# Design review of a nanobody against the CapF C-terminal domain

A loop phenylalanine, with prolines close by, marks this site on a Pseudomonadota protein containing the C-terminal domain of the capsular polysaccharide assembling protein CapF. The site also takes in strands bearing charged, polar and hydrophobic side chains.

Target sequence: MFEFDLMTKAKNWDVPYYIEPLVRHSDERGALFEAMRFTSQNIPTGGQVYVYTVEPGVRRGDHYHAKKMEWFSCVSGTVRLLMKTPQRDLVDEVLDSDAPKMVYAGPGTSHAVVNETGITAVVVAYASKEFDPSNPDTILEPAD

Starting nanobody: EVQLVESGGGLVQAGGSLRLSCVASGITYMSSIMAWYRQPPGNERDWVATIEKKEAFYADSVKGRFTVSRDNAKNTLYLQMNSLEPEDTATYYCWDEFLFIWGQGTLVTVSS

This is the structural model for those sequences.
Amino acid sequence: MFEFDLMTKAKNWDVPYYIEPLVRHSDERGALFEAMRFTSQNIPTGGQVYVYTVEPGVRRGDHYHAKKMEWFSCVSGTVRLLMKTPQRDLVDEVLDSDAPKMVYAGPGTSHAVVNETGITAVVVAYASKEFDPSNPDTILEPAD
Amino acid sequence: EVQLVESGGGLVQAGGSLRLSCVASGITYMSSIMAWYRQPPGNERDWVATIEKKEAFYADSVKGRFTVSRDNAKNTLYLQMNSLEPEDTATYYCWDEFLFIWGQGTLVTVSS
Repeated sequence: MFEFDLMTKAKNWDVPYYIEPLVRHSDERGALFEAMRFTSQNIPTGGQVYVYTVEPGVRRGDHYHAKKMEWFSCVSGTVRLLMKTPQRDLVDEVLDSDAPKMVYAGPGTSHAVVNETGITAVVVAYASKEFDPSNPDTILEPAD
Repeated sequence: EVQLVESGGGLVQAGGSLRLSCVASGITYMSSIMAWYRQPPGNERDWVATIEKKEAFYADSVKGRFTVSRDNAKNTLYLQMNSLEPEDTATYYCWDEFLFIWGQGTLVTVSS
């Protein structure tokens, strides 16, 4: 009971990050997975969705947000995810779209994606707030 | 290969001026949102200025002294820095908001 509650609590945004598998449904027509369910996954609304590509050999990111929370998933291809928490713990994970995962990067957790494959990867991301060019919340910081 | 390459840094006396350039290569056009950041020695990277299309935004510490601009024909972002102070000493980085990339930086040293 007590440890069960600790695992549930660890999925809230009071942790520096989490990574969780997504259920992929497939048949002859293709595949479907739900990248984000706002209410049931406790994802705040009013933010901004990004879709971006990562070309072979490219590294993107190397930043954290002071206040924004981010959720993202590799939805096509494969990227290597690097993260560094405020406690300076290092994360090195493969995000393969055939076994998709949702990544949460909380405030202060720097993150980068690297495409070490020969094909373009696609990432869908959600940030908890819209970009404000007069007061950006981005801090440049290597994720390794 | 897409790259941002900053240049124009150097040593300048307080009260002086310096113009930084950031050339984007490996793409046809720079993103509509570009920014300058700086990292003072031993400190975190601070936001300096953002340009969205033609509209510019500045950190309070540089308003009235710095001007960000872009030349789309040259794929180049500029930062004109006037009335420089020793506190402006930092490595300056160009950032592409849509590509999530930044370069190696260019060092600016402002002497008293």

The structures are modeled, so every effect on binding described here is a prediction and not a measurement. Numbering runs sequentially along each chain, with no antibody scheme.

At the start, the binder's Ile33 and Glu97 meet target Phe131, while its Trp47, Thr50 and Phe57 cover target Pro133, Ser134 and Pro136. Binder Tyr37, Arg45, Trp95 and Trp102 gather around target Leu140, and Leu99 and Phe100 of CDR3 reach target Arg60 and Gly61. Each mutant is made from, and compared with, the working design, meaning the best one so far.

1. E52F, W95K and F98W together give a large predicted loss. Binder Trp95 had rested against target His63, Thr138 and Leu140, whereas Glu52 and Phe98 only grazed the target. Replacing a broad ring with a charged chain beside a leucine is the likeliest cost, but the mutant cannot be placed reliably and no mutation is isolated. The starting sequence remains the working design.

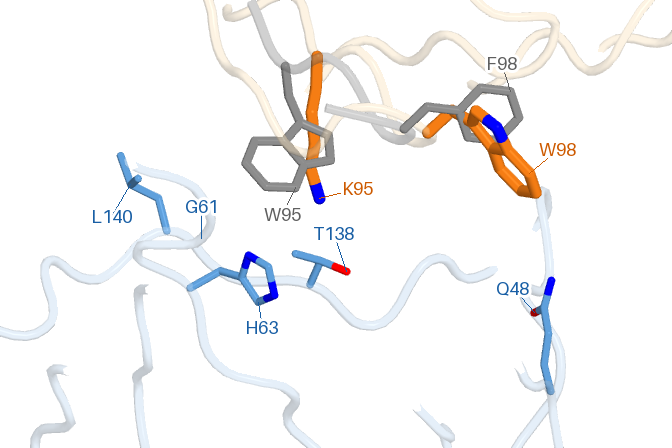
W95K and F98W near target His63, Thr138 and Leu140, with old side chains in gray, new ones in orange and target residues in blue. Throughout, dashed lines are the polar contacts of just the one model drawn; the text goes by what most predictions agree on, which may be fewer bonds.

2. The T50W, W95V mutant is predicted to bind far more weakly and is dropped. Its binding geometry is uncertain, so only the old contacts offer clues. Tryptophan may be too bulky where CDR2's Thr50 met target Pro133, and valine may be too short to span the surface that binder Trp95 covered.

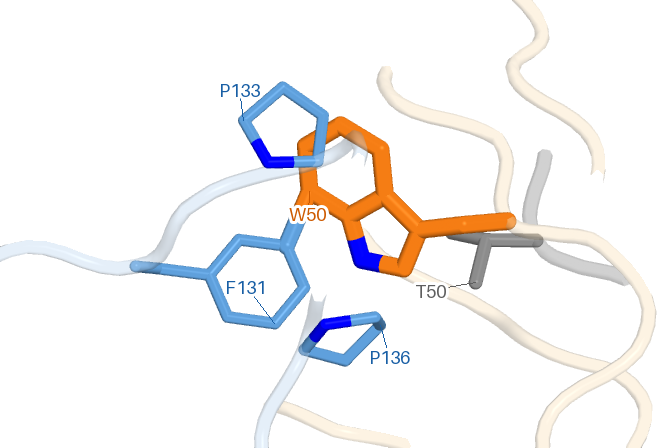
T50W beside target Phe131, Pro133 and Pro136.

3. L99Q leaves predicted binding about the same. This CDR3 residue keeps its backbone hydrogen bond to target Arg60, and the glutamine side chain adds its own. Elsewhere, binder Arg45 loses its salt bridge to target Glu141, which may offset the addition. The working design keeps Leu99.

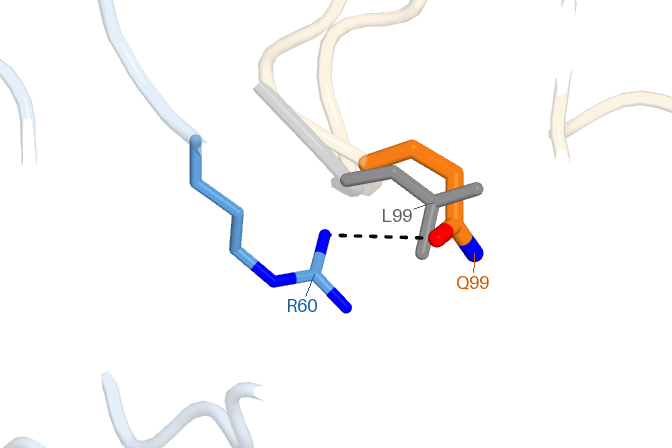
L99Q beside target Arg60.

4. A large predicted loss follows T50S, F57K and L99N, and none is kept. No dependable model of the complex emerges. In CDR2, Thr50 and Phe57 had both leaned on target Pro133, with Phe57 also reaching target Ser134. Proline rings pair well with aromatic and aliphatic groups, so removing a methyl and a phenyl ring plausibly weakens this patch, though L99N may contribute.

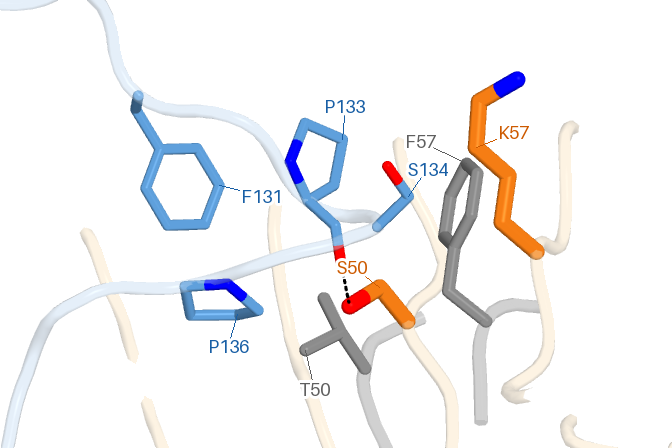
T50S and F57K with target Phe131, Pro133, Ser134 and Pro136.

5. Combining L99D, F100I and I101Y makes no appreciable difference to predicted binding. Binder Phe100 had lain against target Tyr50, Tyr52, Arg60 and His63, while isoleucine only skims the area. Binder Asp99 takes over the backbone hydrogen bond with target Gly61 and also bonds to His63, and position 101 stays peripheral. The aspartate may compensate for the missing ring and for contacts lost by binder Arg45 and Trp95. The working design is unchanged.

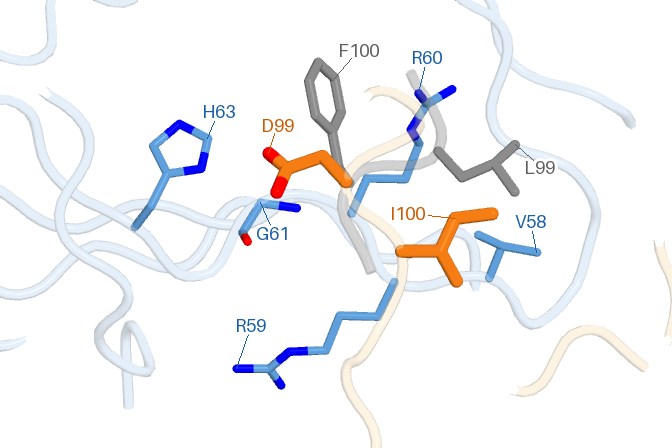
F100I and L99D near target Arg60, Gly61 and His63, with the old binder laid onto the new pose.

6. With W95F, L99R and F100Y, the nanobody is predicted to bind much more weakly, and the mutant is set aside. It has no trustworthy bound arrangement, and any of the mutations could be responsible. The ring at binder position 95 shrinks, Arg99 brings positive charge near target Arg60, and Tyr100 adds a hydroxyl where phenylalanine already had close neighbors.

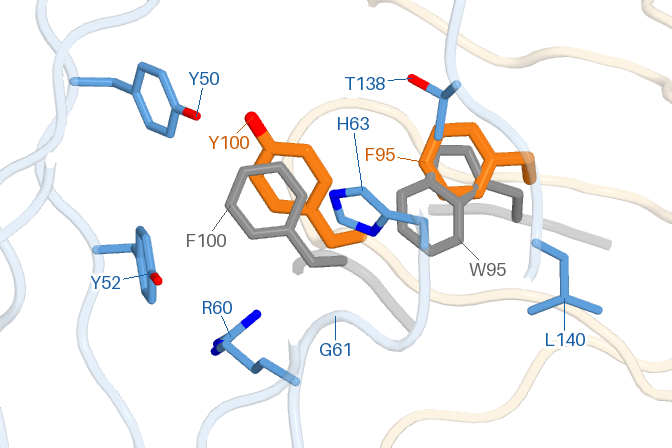
F100Y and W95F among target Tyr50, Tyr52, Arg60, His63 and Leu140.

7. K53G with E97Y yields a predicted gain. Position 53 in CDR2 makes no lasting contact before or after. In CDR3, Tyr97 lies against target Phe131 as the glutamate did, and binder Trp95 trades target His63 for Phe131. An aromatic ring probably suits that phenylalanine better than a carboxylate does, although the glycine's share is unknown. Both mutations enter the working design.

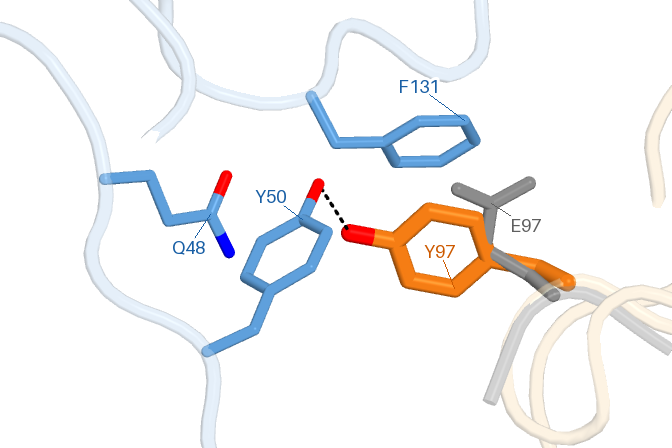
E97Y with target Gln48, Tyr50 and Phe131.

8. Y97G and F98L bring a predicted loss and are not retained. Lacking a side chain, binder Gly97 gives up the contact with target Phe131, while Leu98 brushes target Arg60 as lightly as its predecessor. Binder Trp102 also loses touch with target Glu141. The missing tyrosine ring is the simplest explanation.

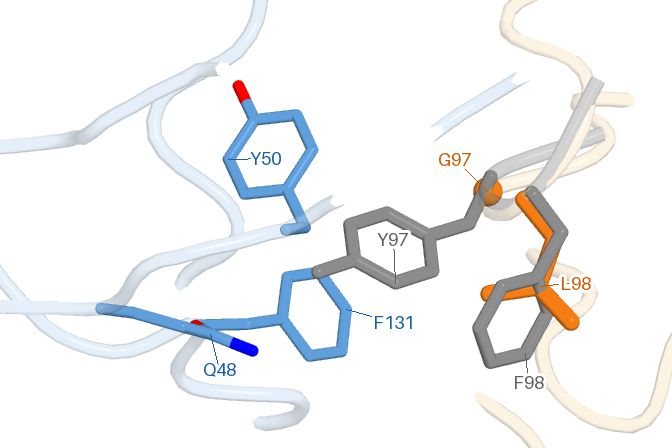
Y97G and F98L with target Gln48, Tyr50 and Phe131.

9. The mutant carrying Y97S and L99I is predicted to bind far more weakly, so the working design stands. Its position on the target is unresolved. Serine presumably cannot replace the ring against target Phe131, and the beta-branched isoleucine might disturb the binder backbone that bonded to target Arg60.

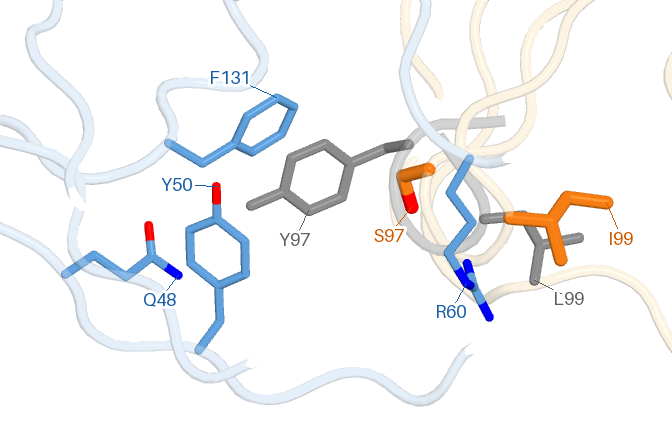
Y97S and L99I with target Gln48, Tyr50, Arg60 and Phe131.

10. Predicted binding holds level with F98R, L99Y and F100W. The backbone hydrogen bond to target Arg60 passes from binder position 99 to 98, leaving Tyr99 without a stable partner. Binder Trp100 still covers target Tyr52, Arg60 and His63, but the backbone bond to Gly61 disappears, as does the bond from binder Trp102 to target Asp62. This stretch of CDR3 seems to allow several comparable arrangements. The mutations are not carried forward.

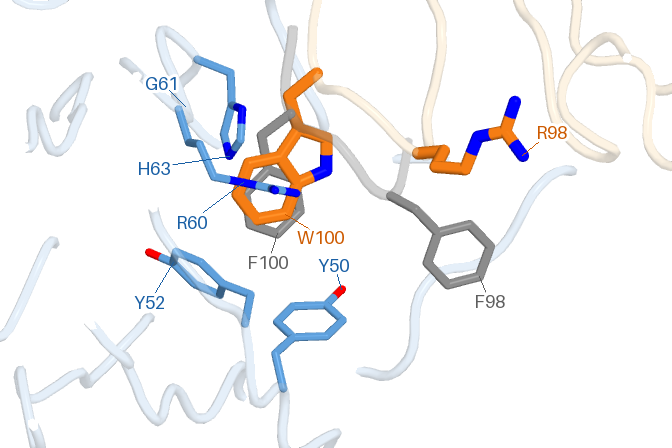
F100W and F98R among target Tyr50, Tyr52, Arg60, Gly61 and His63.

11. T50I alone produces a predicted gain and joins the working design. Binder Thr50 had touched target Pro133 and hydrogen-bonded to its backbone. Isoleucine forfeits that bond but reaches both Pro133 and Pro136, suggesting that nonpolar coverage is worth more here. The framework adjusts too: binder Glu44 and Asp46 meet target Ile139, and binder Arg45 pairs backbone to backbone with target Leu140, giving up its earlier bond there and its salt bridge to Glu141.

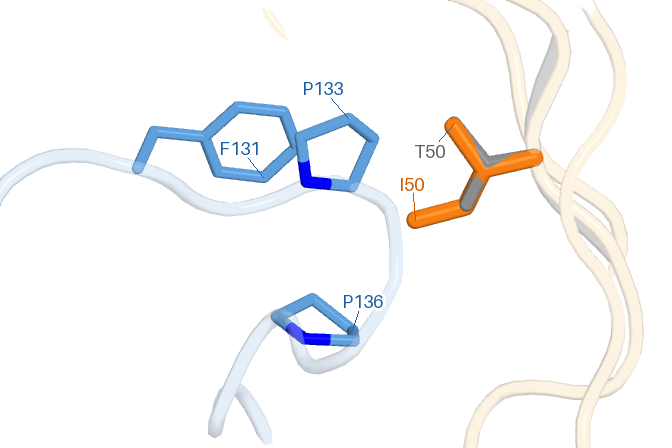
T50I beside target Phe131, Pro133 and Pro136.

12. The E52K, E55K, F100D mutant is predicted to bind more tightly. Binder Phe100, by now resting on target Tyr52 and Arg60, gives way to an aspartate that sits against target Gly61 and hydrogen-bonds to its backbone. In CDR2, position 52 still only grazes target Pro133 and position 55 stays clear. Their charge reversals could act at longer range, so the aspartate cannot take sole credit. All three are adopted.

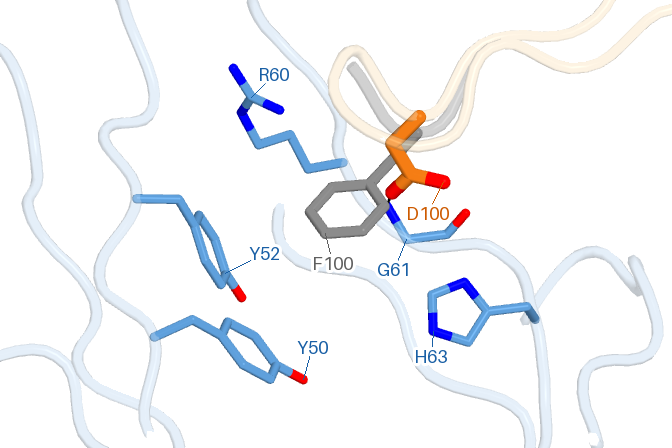
F100D among target Tyr50, Tyr52, Arg60, Gly61 and His63.

13. M30K, F98Y and L99H give a predicted gain and pass into the working design. Their own contacts do not explain it: position 30 in CDR1 stays off the target, and binder residues 98 and 99 remain at the fringe of target Arg60. The effect may be indirect, since binder Asp100 now forms a salt bridge with Arg60, while easing away from Gly61, and binder Trp95 settles against target Phe131.

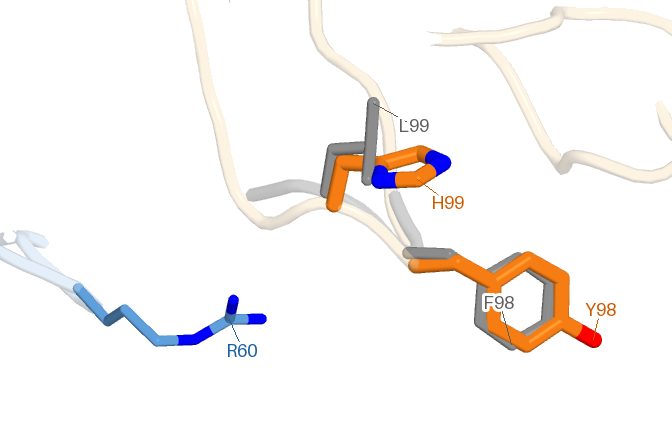
F98Y and L99H beside target Arg60.

14. On its own, Y97Q causes a large predicted loss. Binder Tyr97 had pressed its ring against target Phe131 and hydrogen-bonded to target Gln48, whereas glutamine hardly reaches Phe131 and lacks that bond. Other losses include binder Trp95's contact with Phe131 and binder Asp100's salt bridge. The tyrosine appears to support its neighbors as well as making its own contacts, and it stays.

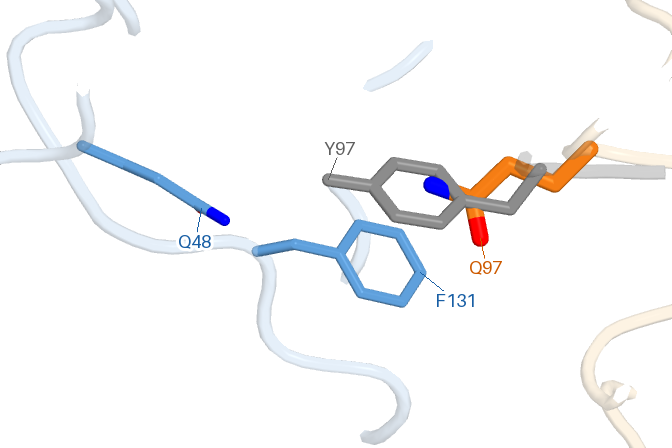
Y97Q with target Gln48 and Phe131.

15. With I33L, I50V and H99Y, the nanobody is predicted to bind much more weakly, and the mutations are discarded. Local contacts reveal little, because binder Leu33 still meets target Phe131, Val50 still touches both target prolines, and Tyr99 stays marginal. Farther off, binder Glu44 and Asp46 leave target Ile139, and binder Arg45 loses a hydrogen bond to target Leu140. Small changes in shape may shift how the framework sits, but no single mutation can be blamed.

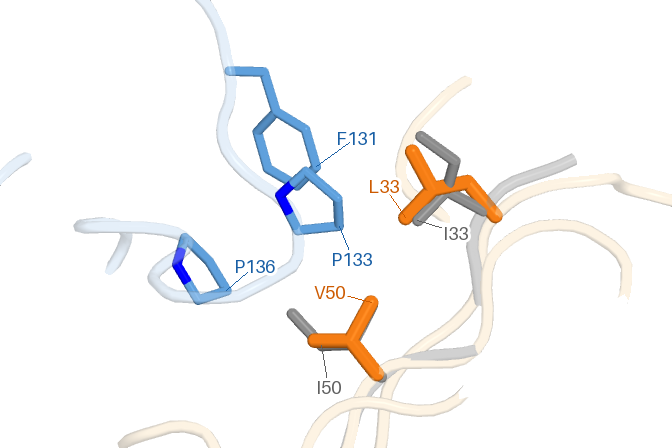
I50V and I33L with target Phe131, Pro133 and Pro136.

The best design overall is mutant 13, which is predicted to bind far more tightly than the starting nanobody and has a confidently modeled interface. It carries M30K, T50I, E52K, K53G, E55K, E97Y, F98Y, L99H and F100D.

Final sequence: EVQLVESGGGLVQAGGSLRLSCVASGITYKSSIMAWYRQPPGNERDWVAIIKGKKAFYADSVKGRFTVSRDNAKNTLYLQMNSLEPEDTATYYCWDYYHDIWGQGTLVTVSS

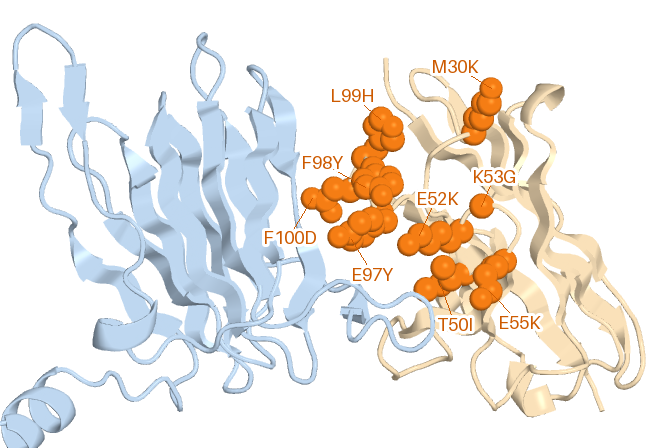
The whole final complex, with the target in pale blue, the binder in pale orange and side chains that differ from the start as orange spheres.

The predictions favor a binder that covers the target's phenylalanine and proline loop with aromatic and aliphatic side chains. The clearest preferences, each backed by a single mutation, are tyrosine at binder position 97, against target Phe131 and Gln48, and isoleucine at 50, across target Pro133 and Pro136. Binder Ile33, Trp47 and Phe57 complete that patch. Binder Trp95 links target Phe131 to Leu140 and looks worth preserving, as every mutant replacing it shows a large predicted loss, though always alongside other mutations.

The framework carries much of the remaining modeled interface, with binder Tyr37, Glu44, Arg45, Asp46 and Trp102 lining target Thr138 to Pro142 through packing and hydrogen bonds to the backbone. Binder positions 98 to 100 are more permissive, and aspartate at 100 complements target Arg60 and Gly61. The predictions argue against glycine, serine or glutamine at 97. On the weaker evidence of combined mutations, they also discourage smaller or much bulkier residues at 50, lysine at 57, and assuming that conservative swaps beside the target loop are harmless.